# Substitutions in a minibinder against a Rotaria sordida SDO1/SBDS protein

The target was the ribosome maturation protein SDO1/SBDS C-terminal domain-containing protein from Rotaria sordida.

Target sequence: MRVQVTTPAKDVRKLKEEMNKLSIPLHTDNEEFLNSSMQLICSIDSRVFQELNTLLCSETRGQGQLELLSFRDVAEGDETLNDLHEEKIND

Starting binder: SNMPTKEEIRALLRESRDSGEPRILTSRQIYGLMMFAGADDEVAERMVKVFDKMQKAEKKVTPEQYDLLEKILDASPEETLEILEEIAAQ

Backbone model:
Amino acid sequence: MRVQVTTPAKDVRKLKEEMNKLSIPLHTDNEEFLNSSMQLICSIDSRVFQELNTLLCSETRGQGQLELLSFRDVAEGDETLNDLHEEKIND
Amino acid sequence: SNMPTKEEIRALLRESRDSGEPRILTSRQIYGLMMFAGADDEVAERMVKVFDKMQKAEKKVTPEQYDLLEKILDASPEETLEILEEIAAQ
Repeated sequence: MRVQVTTPAKDVRKLKEEMNKLSIPLHTDNEEFLNSSMQLICSIDSRVFQELNTLLCSETRGQGQLELLSFRDVAEGDETLNDLHEEKIND
Repeated sequence: SNMPTKEEIRALLRESRDSGEPRILTSRQIYGLMMFAGADDEVAERMVKVFDKMQKAEKKVTPEQYDLLEKILDASPEETLEILEEIAAQ
């Protein structure tokens, strides 16, 4: 599950500390600082979504936002390298 | 995969310093500085104001200023505020 976390940048340290305390597994793919805010593109287990949303609300006084971007990653098993190239031979 | 370590942020700051040219502070560098030096509320608020102003002005950070930013990772809140004011005055 890919999500976007938006938080006031001043709250980033406290959010990190609380996530570590709760052992929330978070894979951060990208960071953007803009307008005193931090946007994080993250990969999470769907089971932690509600816990993360609750944490974000409490640590940022409701200023933080959690947005779902994608339910699942595209699996490489759905595409094969050789099959795609061989299909280009078709009319 | 995981959150960056303090040593990874130190290396990113040193990489920019060692370029020998003024460079724009990156979002990952800002994220790391906030993550490791932003425990004090006054410091965190001041850091955000300084970095936001620098970003909007497209200010480049000199190698000397990157050395100052690296010190923030291990500095006291009072020392950090002094360093931030020095950077903001330039």

All structures and outcomes here were computed, so treat them as plausible predictions that no measurement has verified.

## F36Q

Binder F36, in helix 2, hydrogen-bonded through its backbone to target R13. With glutamine here, predicted binding suffered badly. The variant could not be placed on the target with confidence. Glutamine can make the same backbone bond, so the aromatic ring may have been needed to support the binder's own fold.

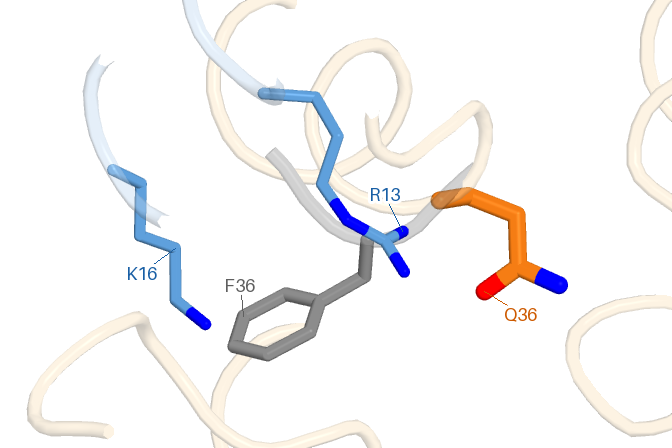
F36Q overlaid on the template's pose near target R13 and K16, with the old side chain gray, the new one orange and target residues blue. Each close-up shows one of several predicted models, with close polar atoms joined by dashes; only those that persist from model to model count as bonds in the text.

## M34T, G38E and A44V

Binder M34 (helix 2) grazed target A9, K10, V12 and R13, loop residue G38 grazed R13, and A44 (helix 3) rested against K10. Compared with the template, the variant was predicted to bind worse. T34 retained only a light touch on R13, E38 made no lasting contact, and V44 stayed against K10. Gains elsewhere, including binder K56 against target N35, evidently did not compensate. This variant alone could not show which substitution was responsible.

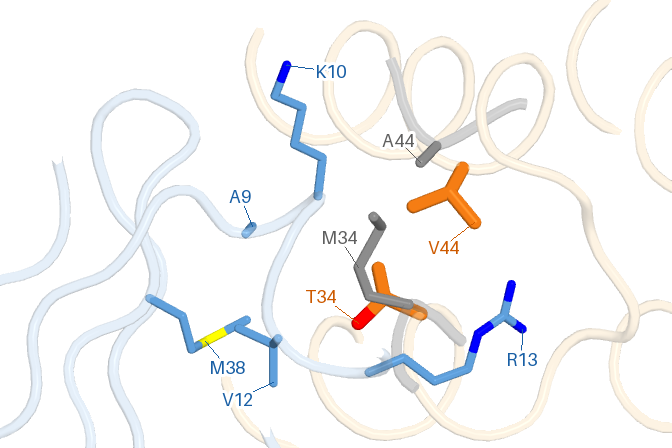
M34T and A44V beside target A9, K10, V12, R13 and M38.

## I9L

Binder I9, in helix 1, had no persistent contact with the target. The variant was predicted to bind about as strongly as the template, and the substitution was not kept. L9 also stayed off the interface, although binder M35 gained packing against target V12 and R13. A conservative swap away from the target probably changed little that mattered.

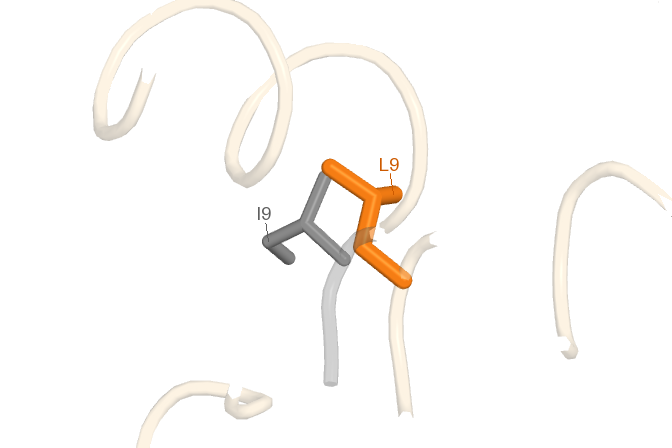
I9L, with no target residue near enough to be drawn.

## Y31W, E45R and F51Q

Binder Y31 (helix 2) sat against target V12, E31, M38 and L40. In helix 3, E45 brushed target K10 and F51 leaned on target F33. The bottom line was much poorer predicted binding. The pose shifted, putting W31 against target F49, L68 and F71, with R45 skimming D73 and E76 and Q51 skimming F71. A bulkier ring, a positive charge near K10 and the loss of an aromatic partner for F33 could each have disfavored the original site.

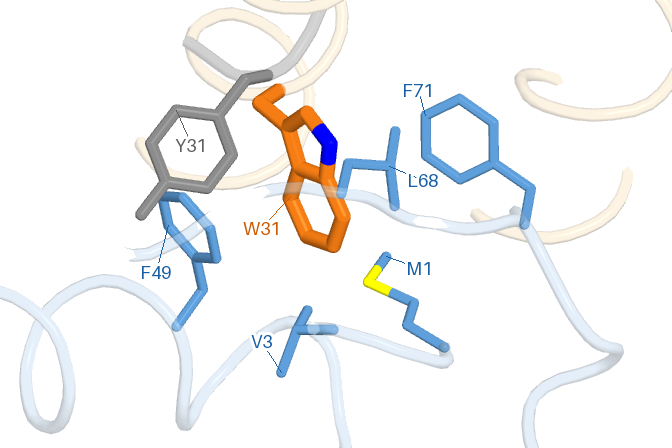
Y31W with the old binder overlaid on the variant's pose, near target M1, V3, F49, L68 and F71.

## I30P

Binder I30, within helix 2, lay against target F33. On changing it to proline, modelled binding suffered severely. No reliable pose emerged. Proline lacks the amide hydrogen that a helix needs, so it probably distorted a segment carrying much of the interface.

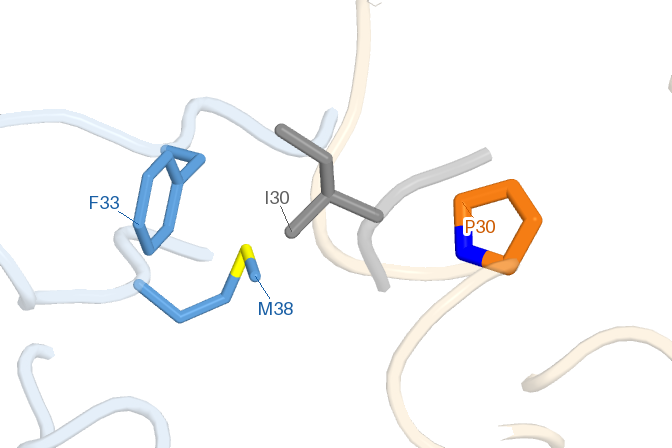
I30P overlaid on the template's pose, beside target F33 and M38.

## A44V

This variant changed only binder A44, the helix 3 residue resting on target K10. Set against the template, its predicted binding was judged worse. V44 still met K10, and binder M34 and M35 gained contacts, but binder Y31 lost target V12. Valine is bulkier and less suited to helices than alanine, and may have nudged the fit. It could explain the earlier result for M34T, G38E and A44V, though that does not clear the other two substitutions.

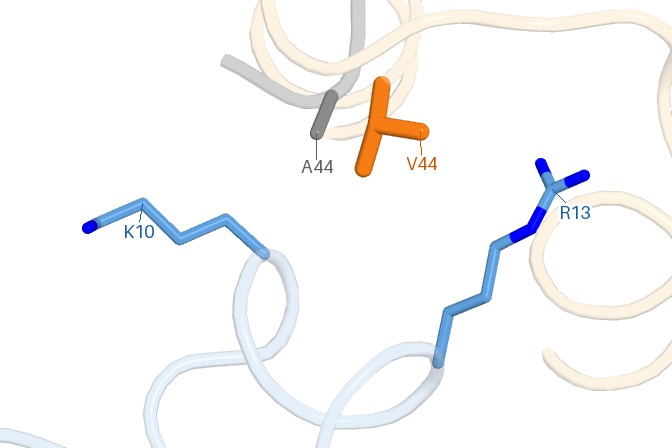
A44V next to target K10 and R13.

## M3L, Y31L and M35E

Binder M3, in the N-terminal loop, touched target K16. In helix 2, Y31 covered target V12, E31, M38 and L40, while M35 lay against K16 and made a backbone hydrogen bond to R13. The variant was predicted to bind more strongly and became the new template.

L3 now met target E17, and L31 met target E31, E32, F33 and M38. E35 kept the backbone bond, packed against V12 and K16, and formed a salt bridge with K16. That charge pair is a plausible source of the gain, although none of the substitutions was tested alone. There were apparent costs too: E35 sat near the like-charged target E31, which lost its salt bridge to binder R28.

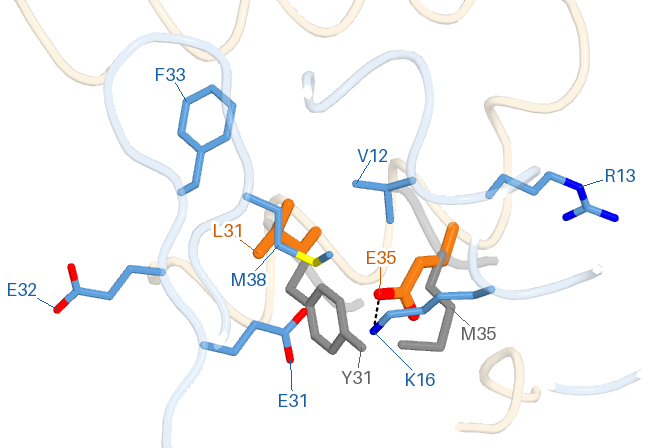
Y31L and M35E among target V12, R13, K16, E31, E32, F33 and M38.

## S1V

Binder S1, at the N-terminus, only brushed target K16, M19, N20 and L26. The upshot of S1V was far poorer predicted binding. Yet V1 packed against K16, M19 and L26 and made a backbone hydrogen bond to N20. These contacts do not explain the loss, a reminder that touching more of the target need not improve a design.

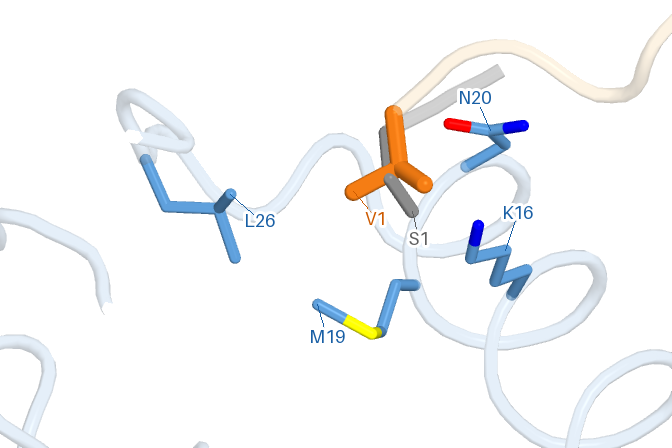
S1V near target K16, M19, N20 and L26.

## S1W, M34S and G38W

All three binder residues made only glancing contacts: S1 around target K16 and N20, M34 with A9, K10 and R13, and G38 with R13. With these substitutions, predicted binding suffered heavily. W1 spread across a largely hydrophobic target patch including L15, M19, M38 and L40, and hydrogen-bonded to target E31. S34 left the interface, W38 hardly reached R13, and binder F36 lost its backbone bond to R13. As with S1V, a hydrophobic first residue accompanied a large drop, though here the other substitutions may have contributed.

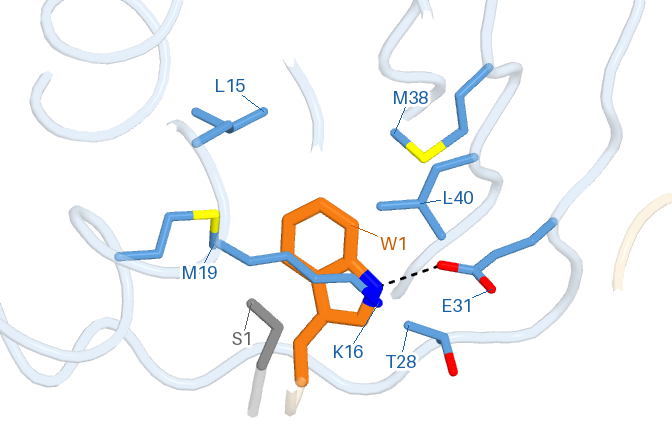
S1W with target L15, K16, M19, T28, E31, M38 and L40.

## I30W

Binder I30, the helix 2 partner of target F33, was changed to tryptophan. Weighed against the template, the variant's computed binding was worse. W30 still reached F33, but binder S27 lost its packing there, and binder L31 lost target E32. New hydrogen bonds from binder N2 apparently did not make up for this. The large ring may have crowded its neighbors, and together with I30P this suggests that isoleucine suited both the helix and the available space.

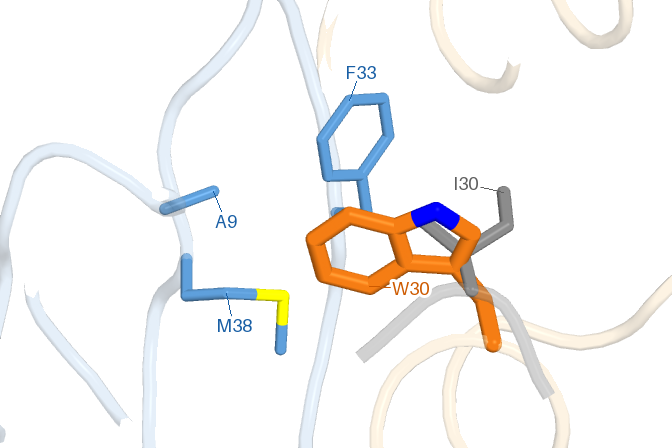
I30W beside target A9, F33 and M38.

## S27L, L31K and D41E

In helix 2, binder S27 touched target E32 and F33 and hydrogen-bonded to the F33 backbone, while L31 lay across target E31, E32, F33 and M38. D41, in helix 3, formed a salt bridge with target K14. The variant was predicted to bind far less strongly than the template. It had no trustworthy pose, so any explanation is tentative. Leucine cannot replace serine's side-chain hydrogen bond, lysine would bring charge to a partly hydrophobic patch, and glutamate would alter the reach to K14.

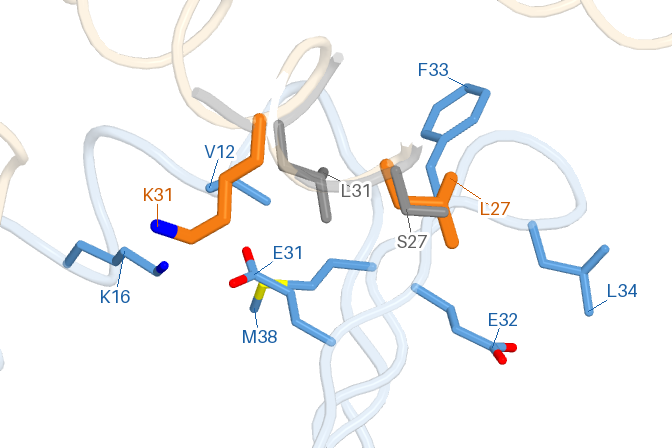
L31K and S27L overlaid on the template's pose, near target V12, K16, E31, E32, F33, L34 and M38.

## A39G

Binder A39, in the loop between helices 2 and 3, pressed against target R13. The bottom line on A39G was improved predicted binding, and this variant became the template.

G39 only skimmed target R13 and K14, and the new contacts appeared elsewhere. Binder N2 hydrogen-bonded to the backbone of target I24 and L26, and binder S27 reached target E31, while binder L31 and E35 gave up some packing. Glycine allows backbone angles that alanine disfavors, which may have let the loop and its flanking helices settle more comfortably.

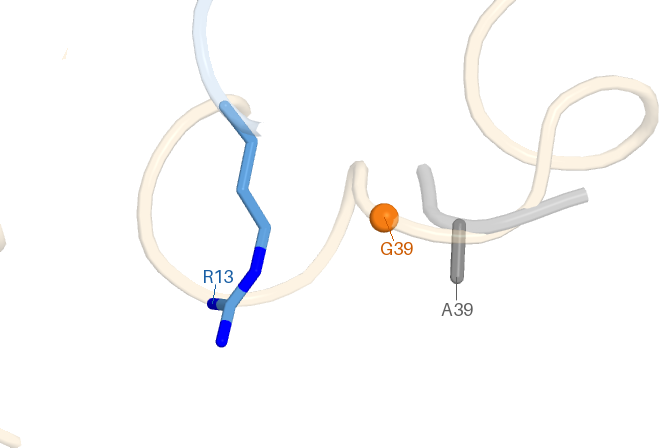
A39G next to target R13.

## D52N

Binder D52, in helix 3, lay against target F33 and hydrogen-bonded to the backbone of target S36. With asparagine in its place, expected binding suffered greatly. N52 kept the F33 contact but lost the hydrogen bond, and binder S1 and N2 lost contacts with target N20 and K16. The two side chains are nearly the same size, so the carboxylate probably mattered as the stronger acceptor for a backbone NH.

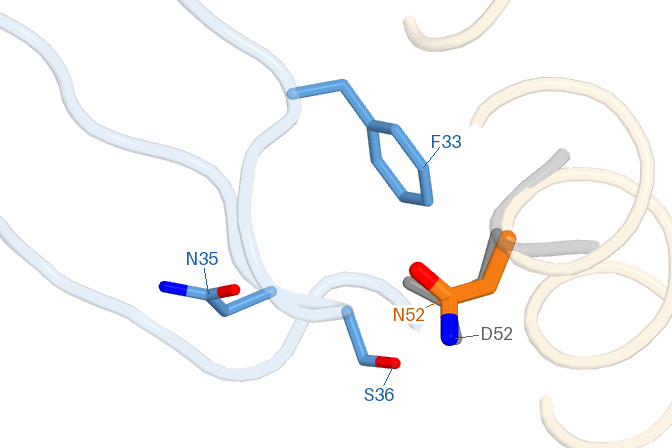
D52N beside target F33, N35 and S36.

## Q55K, E58G and I72A

Binder Q55, in helix 3, touched target F33 and hydrogen-bonded to its backbone. Neither E58 (loop) nor I72 (helix 4) had a stable target contact. Compared with the template, predicted binding was judged much worse. K55 scarcely reached F33, and the same N-terminal contacts disappeared, although binder R28 regained its salt bridge with target E31. Losing the Q55 bond is a plausible cause, but the other substitutions could have weakened the binder's fold.

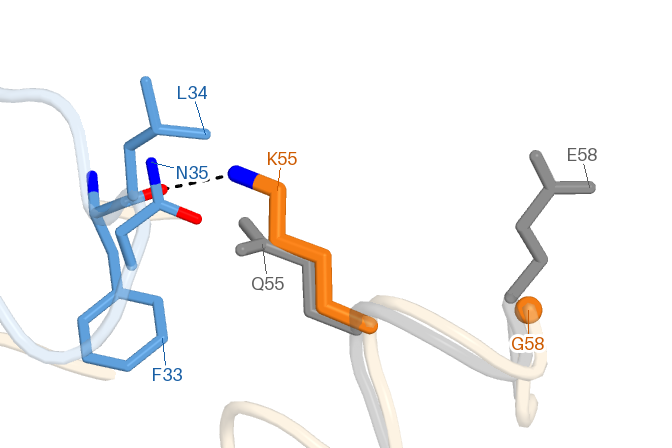
Q55K and E58G near target F33, L34 and N35.

## D52A

Here binder D52, which contacted target F33 and the S36 backbone, was shortened to alanine. The variant was predicted to bind much less strongly than the template. A52 still touched F33, but the S36 bond was gone, as were the N-terminal contacts lost with D52N. Both replacements kept the packing and lost the bond, which points to that bond as aspartate's likely contribution.

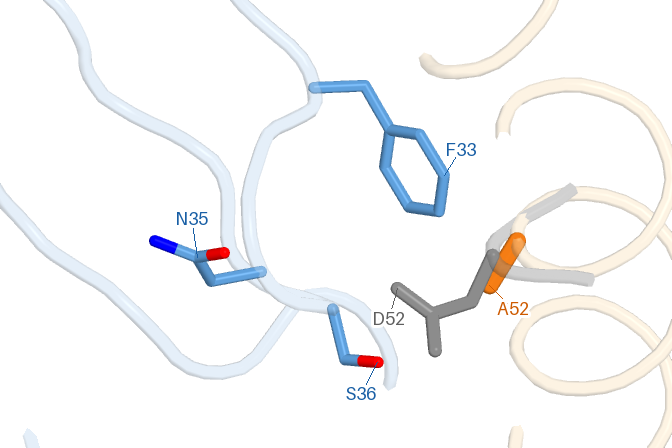
D52A beside target F33, N35 and S36.

## L3Y

In this template, binder L3 in the N-terminal loop rested on target R13 and K16. The net result of L3Y was much poorer modelled binding. Y3 moved onto target M19 and N20 and hydrogen-bonded to the backbone of M19 and I24, while binder S1 and N2 lost contacts with N20 and K16. The longer, polar ring may have drawn the terminus out of its earlier arrangement.

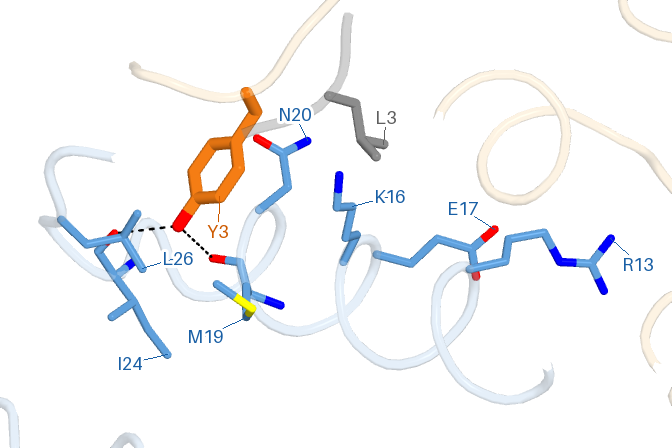
L3Y among target R13, K16, E17, M19, N20, I24 and L26.

## R10K

Binder R10, in helix 1, made no sustained contact with the target. With lysine here, predicted binding suffered sharply. The lysine also stayed off the target, binder R28 regained its bridge to target E31, and the S1 and N2 contacts vanished again. No local contact explains so large a drop. Several unrelated substitutions dislodged those terminal contacts, so they were probably fragile, and their loss may have been a symptom rather than a cause.

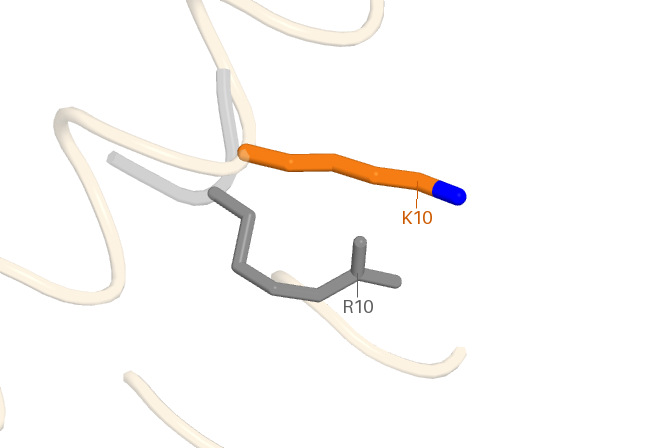
R10K, with no target residue near enough to be drawn.

## F36W, G39P and V48F

Binder F36 (helix 2) made a backbone hydrogen bond to target R13, loop residue G39 skimmed R13 and K14, and V48 (helix 3) nestled among target A9, K10, F33 and S36. Set against the template, the variant's predicted binding was far worse. W36 lost the bond, P39 only grazed R13, and F48 kept K10 and S36 but lost A9 and F33. Phenylalanine may have been too large for valine's niche and proline too rigid for the loop, though the three effects were not separated.

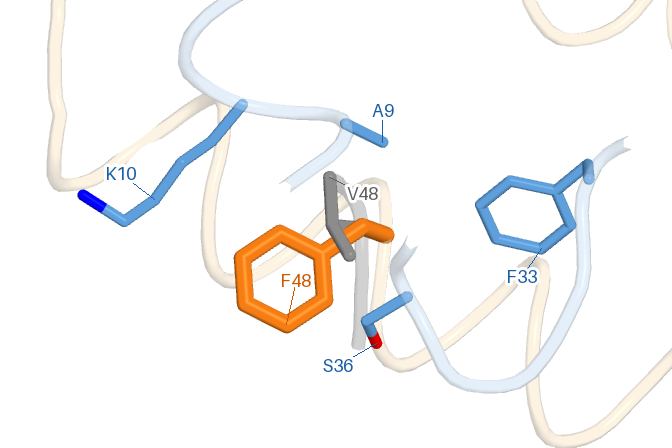
V48F among target A9, K10, F33 and S36.

## The final design

The best design carried M3L, Y31L, M35E and A39G. It was predicted to bind better than the starting design, with a confidently modelled interface.

Final binder: SNLPTKEEIRALLRESRDSGEPRILTSRQILGLMEFAGGDDEVAERMVKVFDKMQKAEKKVTPEQYDLLEKILDASPEETLEILEEIAAQ

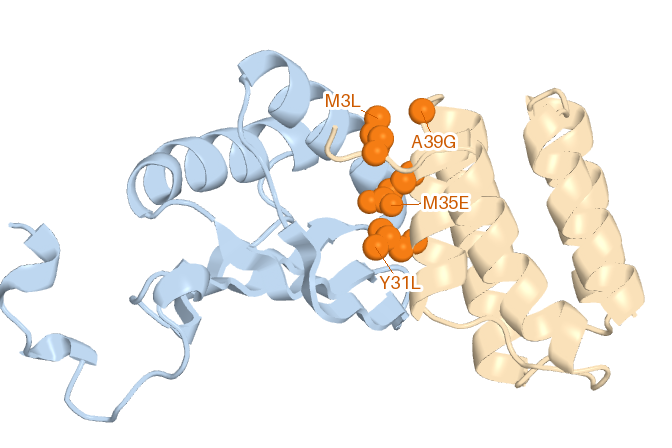
The whole final complex, with the target pale blue, the binder pale orange and side chains that differ from the start as orange spheres.

## What this target wants from a binder

The predictions favored surrounding target F33 with hydrophobic side chains, here binder I30, V48 and F51. Around them, polar binder residues gripped the target backbone: S27 and Q55 at F33, and D52 at S36. Single substitutions gave the clearest support within this group for isoleucine at 30 and aspartate at 52.

Along the target helix, the favored design paired binder E35 with target K16 and binder D41 with target K14, while the backbone of E35 and F36 held target R13. Binder L31 covered target V12, M38 and L40, although its benefit was seen only together with L3 and E35. The predictions also preferred phenylalanine at binder position 36, glycine at 39 and alanine at 44.

They disfavored proline in helix 2, extra bulk at binder positions 3, 30 and 44, and a hydrophobic first residue, even when it added contacts. They also favored keeping binder R10, so a position away from the interface should not be assumed free to change.